Biochemist: A phenylalanine sits amid charged and polar side chains on a helix of our target, Proton pump-interactor 1-like isoform X1 from Rubiaceae.

The target sequence is MNCLLVFWIMEILNLEEKVKNAEALIHQKNEARLEIVQRLQKREFDRFHIRTQLENLSLYHGYYKVDAIRYLQGALDEYDHVDEFTKQIKGSFHRLKCGRNSLAEEKQILREIKCAQEQKEKSCANLEAKSWSHWQLGDVLLNSKESIKSQFDQLYNELEGESKQQKAYYSKIKGLQKRLPPVEREISSLEKKLEEIDCERKELYGHLEQLRSCVDTRHLFWIVN

The starting 63-residue minibinder is PSLREIRGYLLWRLLKLRQQVRYGLFQARLAFRMAGNKERERAVRQAEREAARFFDDAARAIL

The predicted pose of the binder on its target:
């Protein structure tokens, strides 16, 4: 048998074995990648559902009722300030009219009136600003103190009657918030592993293409010759 | 209907639409990742960012 012919046959067989070994390793890495992607998908669905539940609970927790109560309380406080300053101004004018005041006392009373008037105007401006800035609460109306108090009492009674449900919502929100960090950490770890195996796969496919090219070249020379 | 009622309704509808769009894009991103199609996975990640900007802008316009 020709020694050169034996050498060519052995070299082709060796290259073909290397191709099969590379193909087997690529298959192993593809299976490992599939496992990583499947775990990652499961944890990403977990994260998505936790975030969606938290968003929905924020809408239905009665949180807007708590915010609305705080907003209405602030408005009632400003109306109380306006009433207090109005009484102070009226009392100061009465002292000015009916009192036996020195010139110095009259100047002091006038300064008190001016200060109270300025504070009253500030409280009225705060009420007007509140009317413009908290429209997101929907049906909240700042038309009068009586309207605000009625809305406050209604929301307070609704929230108090929902106290047990509110406590359950808060507890559920806290439970979901505790579950999120471990899921985030696992997703990050799996993403890193996926990047690593994708780099390994890229190298192996490159090596396989080089090996297949060598085999094809050898087969072409064999056929021609 | 008051301006507050209209804005509240629009913000609620916007939230629901945002959730639907996020879910669709999320599912698409996972499908392309499963297939190993990195080009289309990256395109979906970009679409997620663009959708987030669109919904933020829409919310500001309603406010």
């Amino acid at each position: 048998m020709n020694c050169l012919l034996v050498f060519w046959i052995m070299e082709i067989l060796n290259l073909e074995e290397k191709v099969k070994n590379a193909e087997a390793l690529i298959h192993q890495k593809n299976e490992a990648r599939l496992e990583i992607v499947q775990r990652l998908q499961k944890r990403e669905f977990d994260r998505f559902h936790i975030r969606t539940q938290l968003e929905n609970l924020s809408l239905y927790h009665g949180y807007y009722k708590v915010d609305a109560i705080r907003y209405l309380q602030g408005a009632l406080d400003e109306y109380d300030h306006v009433d207090e300053f109005t009484k102070q101004i009226k009392g100061s004018f009465h002292r000015l009219k009916c009192g036996r005041n020195s010139l110095a006392e009259e100047k002091q009373i006038l300064r008190e009136i001016k200060c109270a008037q300025e504070q009253k105007e500030k409280s009225c401006a705060n009420l007007e600003a509140k009317s413009w800035s908290h429209w997101q609460l929907g049906d909240v109306l700042l038309n009068s103190k009586e309207s605000i108090k009625s809305q406050f009492d209604q929301l307070y009674n609704e929230l108090e009657g929902e106290s047990k449900q509110q406590k359950a919502y808060y507890s559920k929100i806290k439970g979901l918030q505790k579950r999120l960090p471990p899921v985030e950490r696992e997703i990050s770890s799996l993403e890193k592993k996926l990047e690593e195996i994708d780099c390994e796969r890229k190298e192996l496919y490159g090596h396989l293409e080089q090996l297949r090219s060598c085999v094809d070249t050898r087969h072409l020379f064999w056929i021609v010759n | 209907p008051s301006l507050r009622e209209i804005r509240g309704y629009l913000l609620w509808r916007l939230l629901k639409l945002r959730q639907q769009v996020r879910y669709g894009l999320f599912q698409a991103r996972l499908a392309f990742r499963m297939a190993g199609n990195k080009e289309r996975e990256r395109a979906v990640r970009q679409a997620e960012r663009e959708a987030a900007r669109f919904f933020d802008d829409a919310a500001r316009a309603i406010l």

How do they meet?

Structural biologist: Every binding verdict here comes from a computed interface, with neither structures nor outcomes measured. That phenylalanine is target F48, and the binder's first helix lies across it, stretching from target L59 to V37. Each variant is compared with the parent sequence, meaning the best design so far.

Biochemist: What would you expect from R22K+L30E?

Structural biologist: Much weaker predicted binding, with no reliable pose. Binder R22 forms a salt bridge with target E55, and binder L30 rests against target Q41, E44 and F45. Lysine keeps the charge, so I suspect the glutamate, which puts an acid beside target E44.

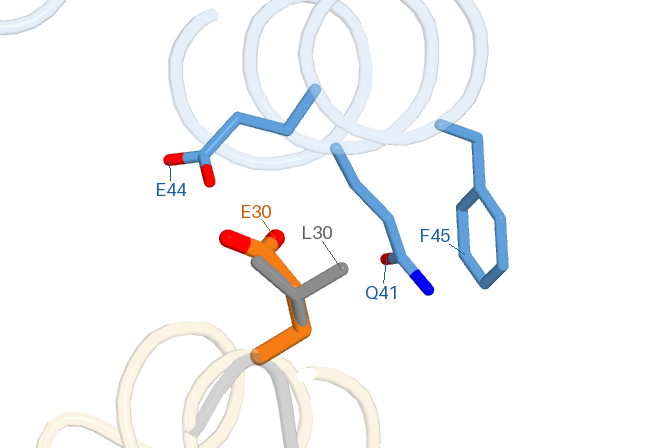
Binder L30E overlaid on the earlier pose, with the old side chain gray, the new one orange, and target Q41, E44 and F45 blue. Only one of the repeated predictions is pictured each time, with dashes for its possible hydrogen bonds; the description keeps to bonds found in a majority of the models.

Biochemist: How does R7Y+Q19L stack up against the parent sequence?

Structural biologist: Far behind in predicted binding, with no convincing placement. Binder R7 has no steady contact, but Q19 hydrogen-bonds to target E55 and N56. Leucine's side chain cannot make those bonds, which may explain the loss.

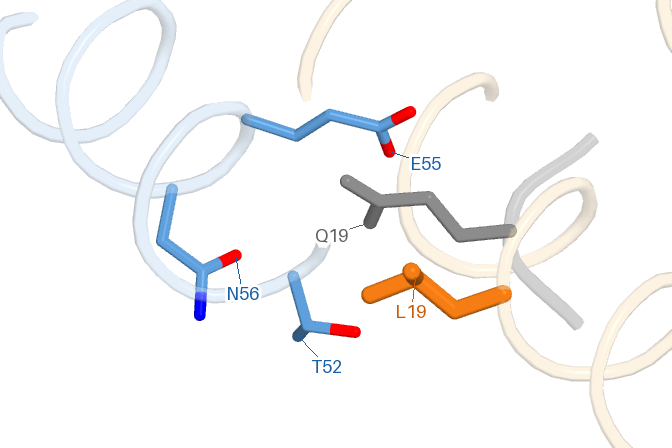
Binder Q19L with target T52, E55 and N56.

Biochemist: Is F26H+R33N likely to make the binder stickier?

Structural biologist: No, it is predicted to be far less sticky, and its pose is uncertain. Binder F26 covers target E44, F45 and F48, while binder R33 lies along target V37, L40 and L194 and pairs with E44. Smaller polar side chains probably cover both patches poorly.

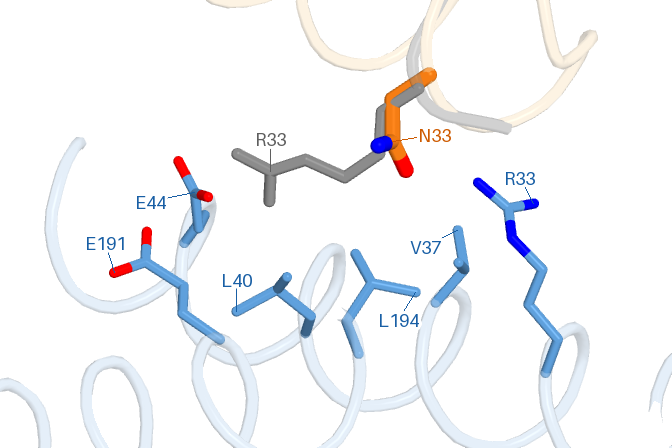
Binder R33N overlaid on the earlier pose, with target R33, V37, L40, E44, E191 and L194.

Biochemist: What should I expect from R22E+R33M?

Structural biologist: Expect stronger binding, probably, so this becomes the parent sequence. Binder M33 gives up the salt bridge to target E44 but keeps V37, L40 and L194, a greasy patch suited to methionine. Binder E22 now faces the like-charged target E55, which loses its bridges to binder positions 18 and 22. Meanwhile, binder M34 gains a backbone hydrogen bond to target R33, and binder K38 a bridge to target E195. Methionine seems the likelier benefit, though neither replacement is isolated.

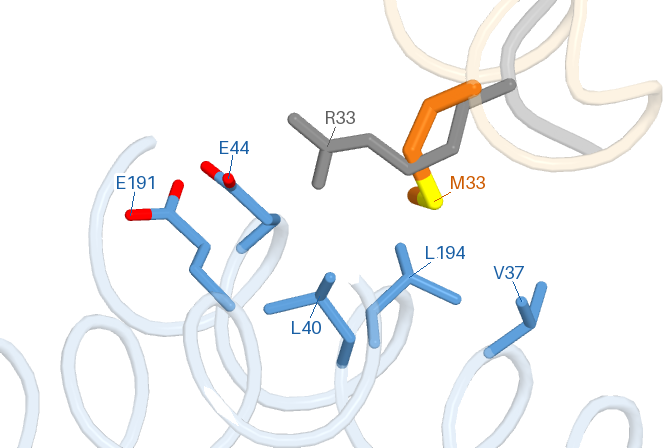
Binder R33M with target V37, L40, E44, E191 and L194.

Biochemist: How does W12L+Y23E+F26V compare?

Structural biologist: The prediction puts it far behind, without a settled pose. Binder W12 leans on target L59, and binder Y23 and F26 both meet target F48. Removing three rings at once probably strips away too much nonpolar surface.

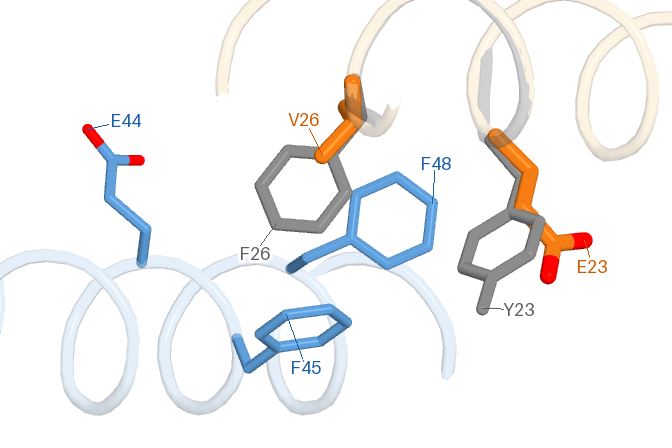
Binder Y23E+F26V overlaid on the earlier pose, with target E44, F45 and F48.

Biochemist: Would R4M+K38A+L63G make it stickier?

Structural biologist: No, much less sticky by prediction, with no dependable placement. Binder R4 and L63 touch target Y64 and Y63 respectively, and binder K38 meets target E195 and D198. Both ends of the interface change, so the cause is unresolved.

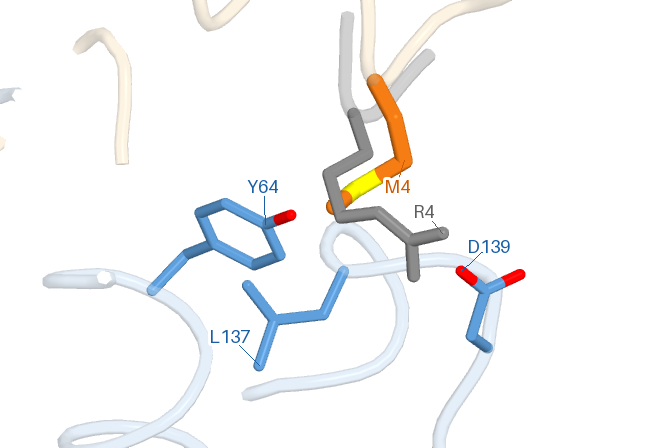
Binder R4M overlaid on the earlier pose, with target Y64, L137 and D139.

Biochemist: What would Q19Y+Y23I do?

Structural biologist: Expect much weaker binding; no clear pose emerges. A bulky tyrosine may not reproduce glutamine's hydrogen bonds to target E55 and N56, and a short, branched isoleucine may not reach target F48 as the ring does.

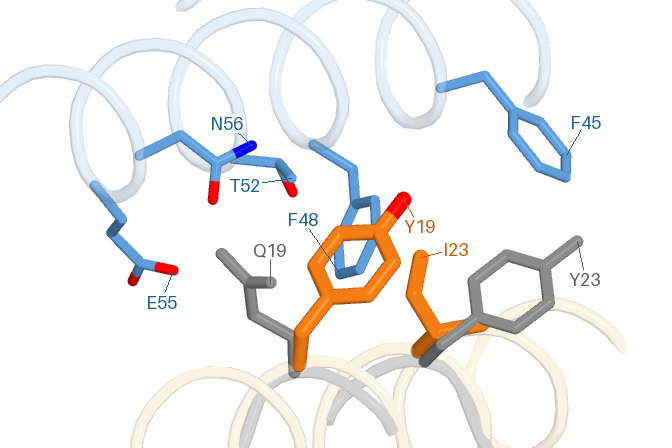
Binder Q19Y+Y23I overlaid on the earlier pose, with target F45, F48, T52, E55 and N56.

Biochemist: Where does L15Q+M33R stand against the parent sequence?

Structural biologist: Far behind in modelled binding, with its position unresolved. Binder L15 sits against target E55 and L59, and binder M33 against target V37, L40 and L194. Both hydrophobic side chains turn polar, plausibly loosening two separate footholds.

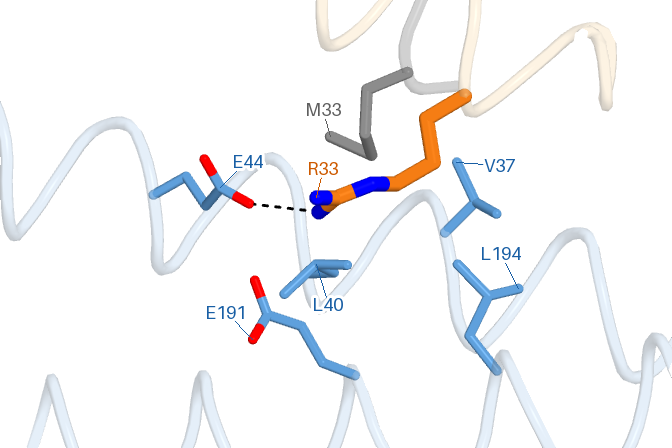
Binder M33R with target V37, L40, E44, E191 and L194.

Biochemist: Is K16P+Y23F+M34A likely to be stickier?

Structural biologist: Yes, it is predicted to be stickier, and all three replacements carry forward. Binder F23 still meets target F48, so that contact needs no hydroxyl. Binder A34 loses target V37 but keeps the backbone bond to target R33. Binder P16 loses lysine's hydrogen bond to target N56, and proline usually strains a helix. These contacts don't explain the gain.

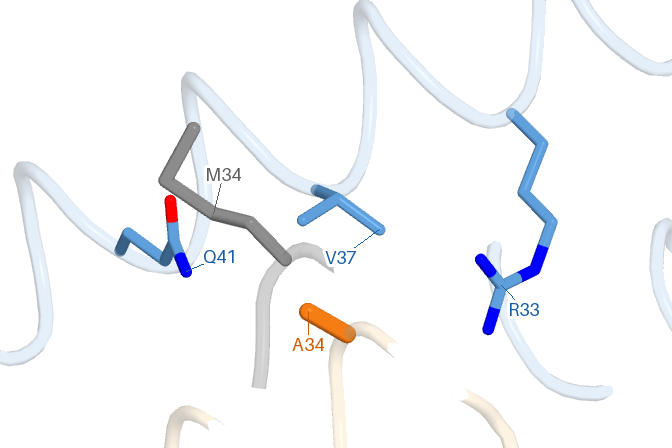
Binder M34A with target R33, V37 and Q41.

Biochemist: What would you expect with P16K+F26L?

Structural biologist: Expect stronger binding, making this the new parent sequence. Binder K16 regains its bond to target N56, and binder L26 touches target E44, F45 and F48, as phenylalanine does. Binder W12 picks up target N56 and L59, and binder Q19 adds target T52. Removing proline may steady the helix, leucine may fit better, or both.

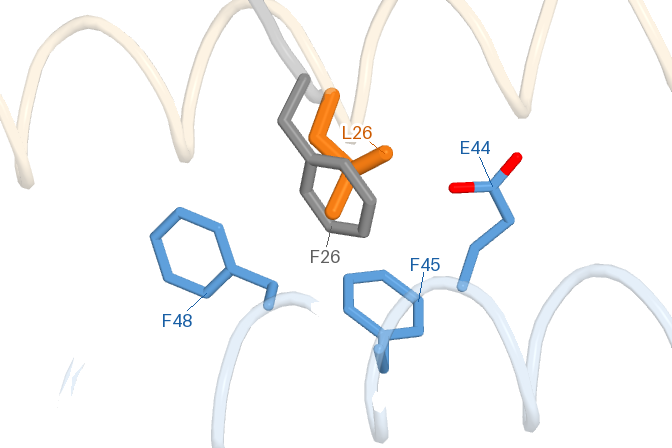
Binder F26L with target E44, F45 and F48.

Biochemist: How does E5H+L26F+M33R stack up?

Structural biologist: Behind the parent sequence in predicted binding. Binder H5 loses only glancing contacts with target Y63 and Q136, and binder F26 keeps leucine's partners. Binder R33 lets go of target V37 while bridging to E44 and E191, and binder R18 bridges to target E55. However, binder Q19, Q27 and L30 lose their packing against target T52, F45 and Q41 respectively. I infer that extra salt bridges don't repay looser packing here.

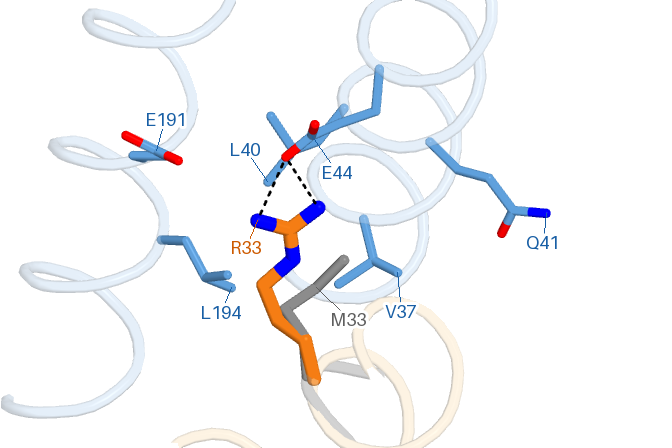
Binder M33R with target V37, L40, Q41, E44, E191 and L194.

Biochemist: Should P1T+A34W make it stickier?

Structural biologist: No, the prediction is far less sticky, with no trustworthy pose. Binder P1 has no regular partner, whereas A34 lies close enough for a backbone bond to target R33. Flexible methionine also fits at binder position 34, but tryptophan's rigid bulk may not.

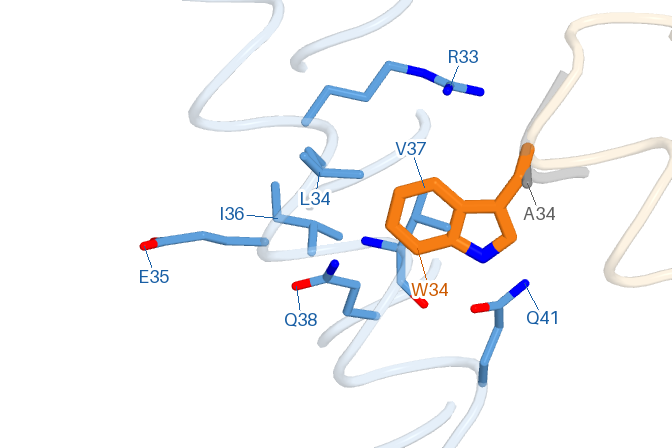
Binder A34W overlaid on the earlier pose, with target R33, L34, E35, I36, V37, Q38 and Q41.

Biochemist: What should happen with Q19H+K38Y?

Structural biologist: Expect roughly unchanged binding, so the parent sequence stays. Binder H19 keeps target T52 and the hydrogen bond to E55, losing the one to N56. Binder Y38 gives up lysine's contacts with target E195 and D198, suggesting those are dispensable in this setting.

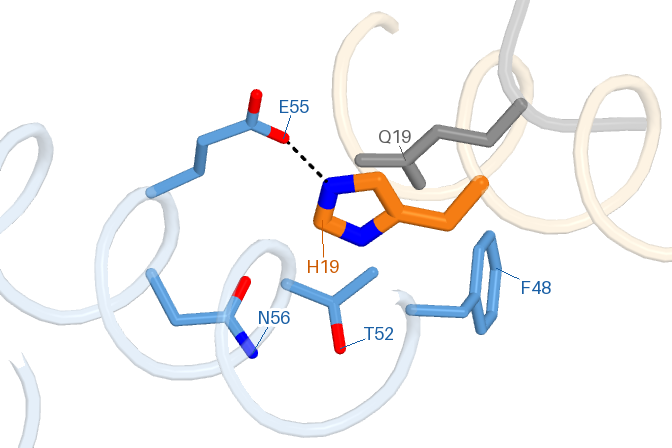
Binder Q19H with target F48, T52, E55 and N56.

Biochemist: How does E22L+K38R compare?

Structural biologist: Roughly level in the prediction, and it isn't kept. Binder L22 grazes target F48 and removes the like charge beside target E55, which pairs with binder R18 again. But binder R38 only brushes target L194 and E195, without lysine's salt bridge, and binder W12 loses target N56 and L59. Gains and losses may cancel.

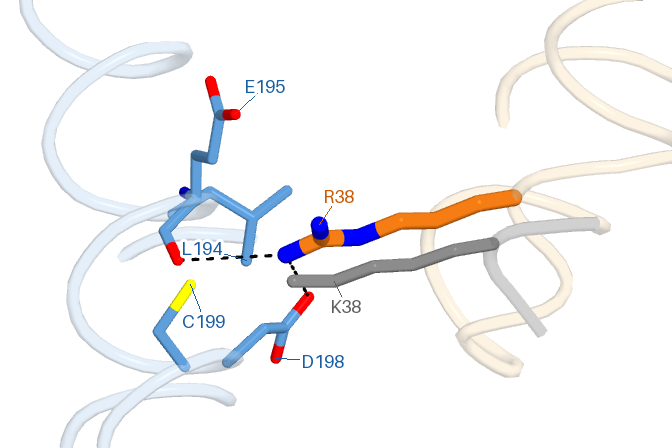
Binder K38R with target L194, E195, D198 and C199.

Biochemist: Is P1M+Q19H likely to be stickier?

Structural biologist: No, far less sticky as modelled, with no reliable placement. Histidine could disturb glutamine's contacts with target T52, E55 and N56, yet it is tolerated alongside K38Y. Binder P1 has no steady contact to lose, although both variants replacing it fare badly. The contacts leave this unexplained.

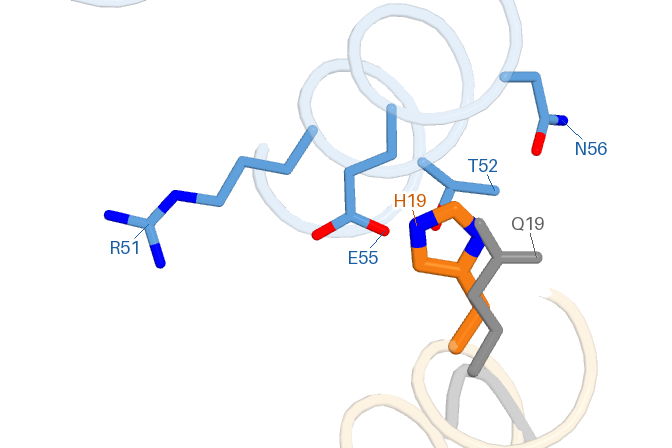
Binder Q19H overlaid on the earlier pose, with target R51, T52, E55 and N56.

Biochemist: What would you expect from F23I+M33D?

Structural biologist: Expect much weaker binding, with the pose in doubt. Isoleucine removes the ring lying against target F45 and F48, while aspartate brings a short, charged side chain to the greasy patch of target V37, L40 and L194. Either could be costly.

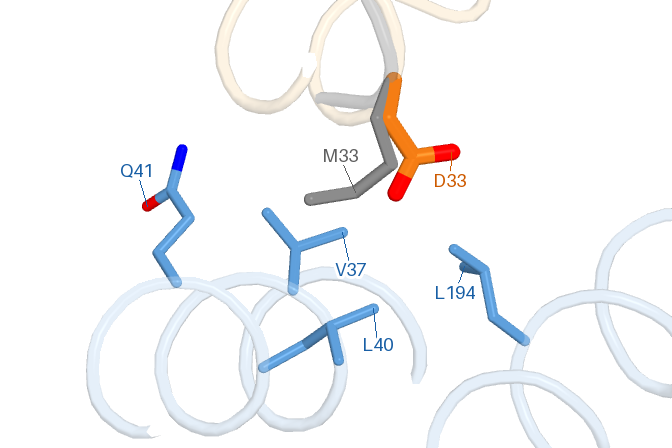
Binder M33D overlaid on the earlier pose, with target V37, L40, Q41 and L194.

Biochemist: Where does R49K+I62L stand?

Structural biologist: Roughly level in predicted binding, and the parent sequence stays. Both are conservative replacements in the binder's second helix, with no lasting target contact before or after.

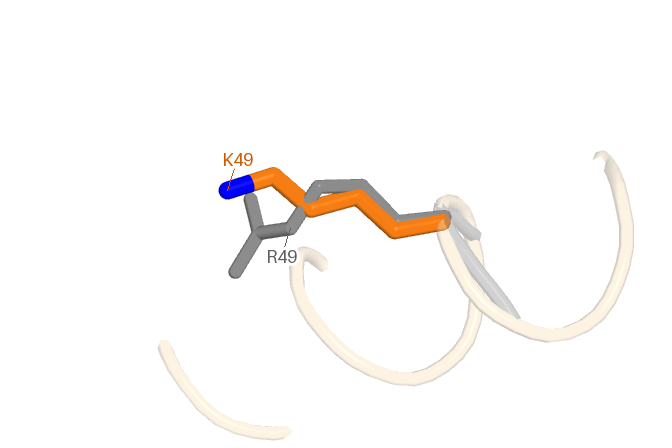
Binder R49K, with the old binder overlaid on the new pose and no target residue close enough to draw.

Biochemist: Which design ranks best overall?

Structural biologist: The one carrying R22E+Y23F+F26L+R33M+M34A. It is predicted to bind far better than the start, with a confidently modelled interface.

Its sequence is PSLREIRGYLLWRLLKLRQQVEFGLLQARLAFMAAGNKERERAVRQAEREAARFFDDAARAIL

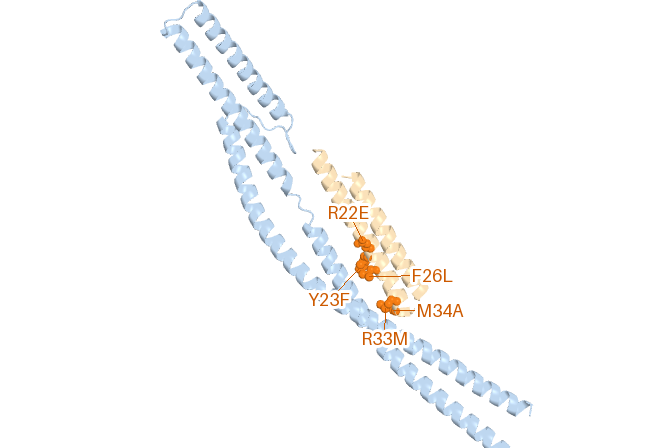
The whole final complex, with the target pale blue, the binder pale orange, and side chains differing from the start as orange spheres.

Biochemist: So what does this target want from a binder?

Structural biologist: The predictions favor a hydrophobic stripe along the binder's first helix: an aromatic ring at 23 and leucines at 26 and 30 for the surface around target F45 and F48, then methionine at 33 for target V37, L40 and L194. Alanine suffices at binder position 34. Toward the other end, they favor binder W12 and L15 against target L59, with binder K16 hydrogen-bonding to target N56 and binder Q19 to target E55 and N56.

Binder R4, R29, K38 and R45 pair with target D67, E44, E195 and E191 respectively, but more salt bridges need not mean better predicted binding. The predictions disfavor acids at binder positions 23, 30 and 33, isoleucine at 23, leucine or tyrosine at 19, and tryptophan at 34. Every variant combines replacements, so each of these preferences remains an inference.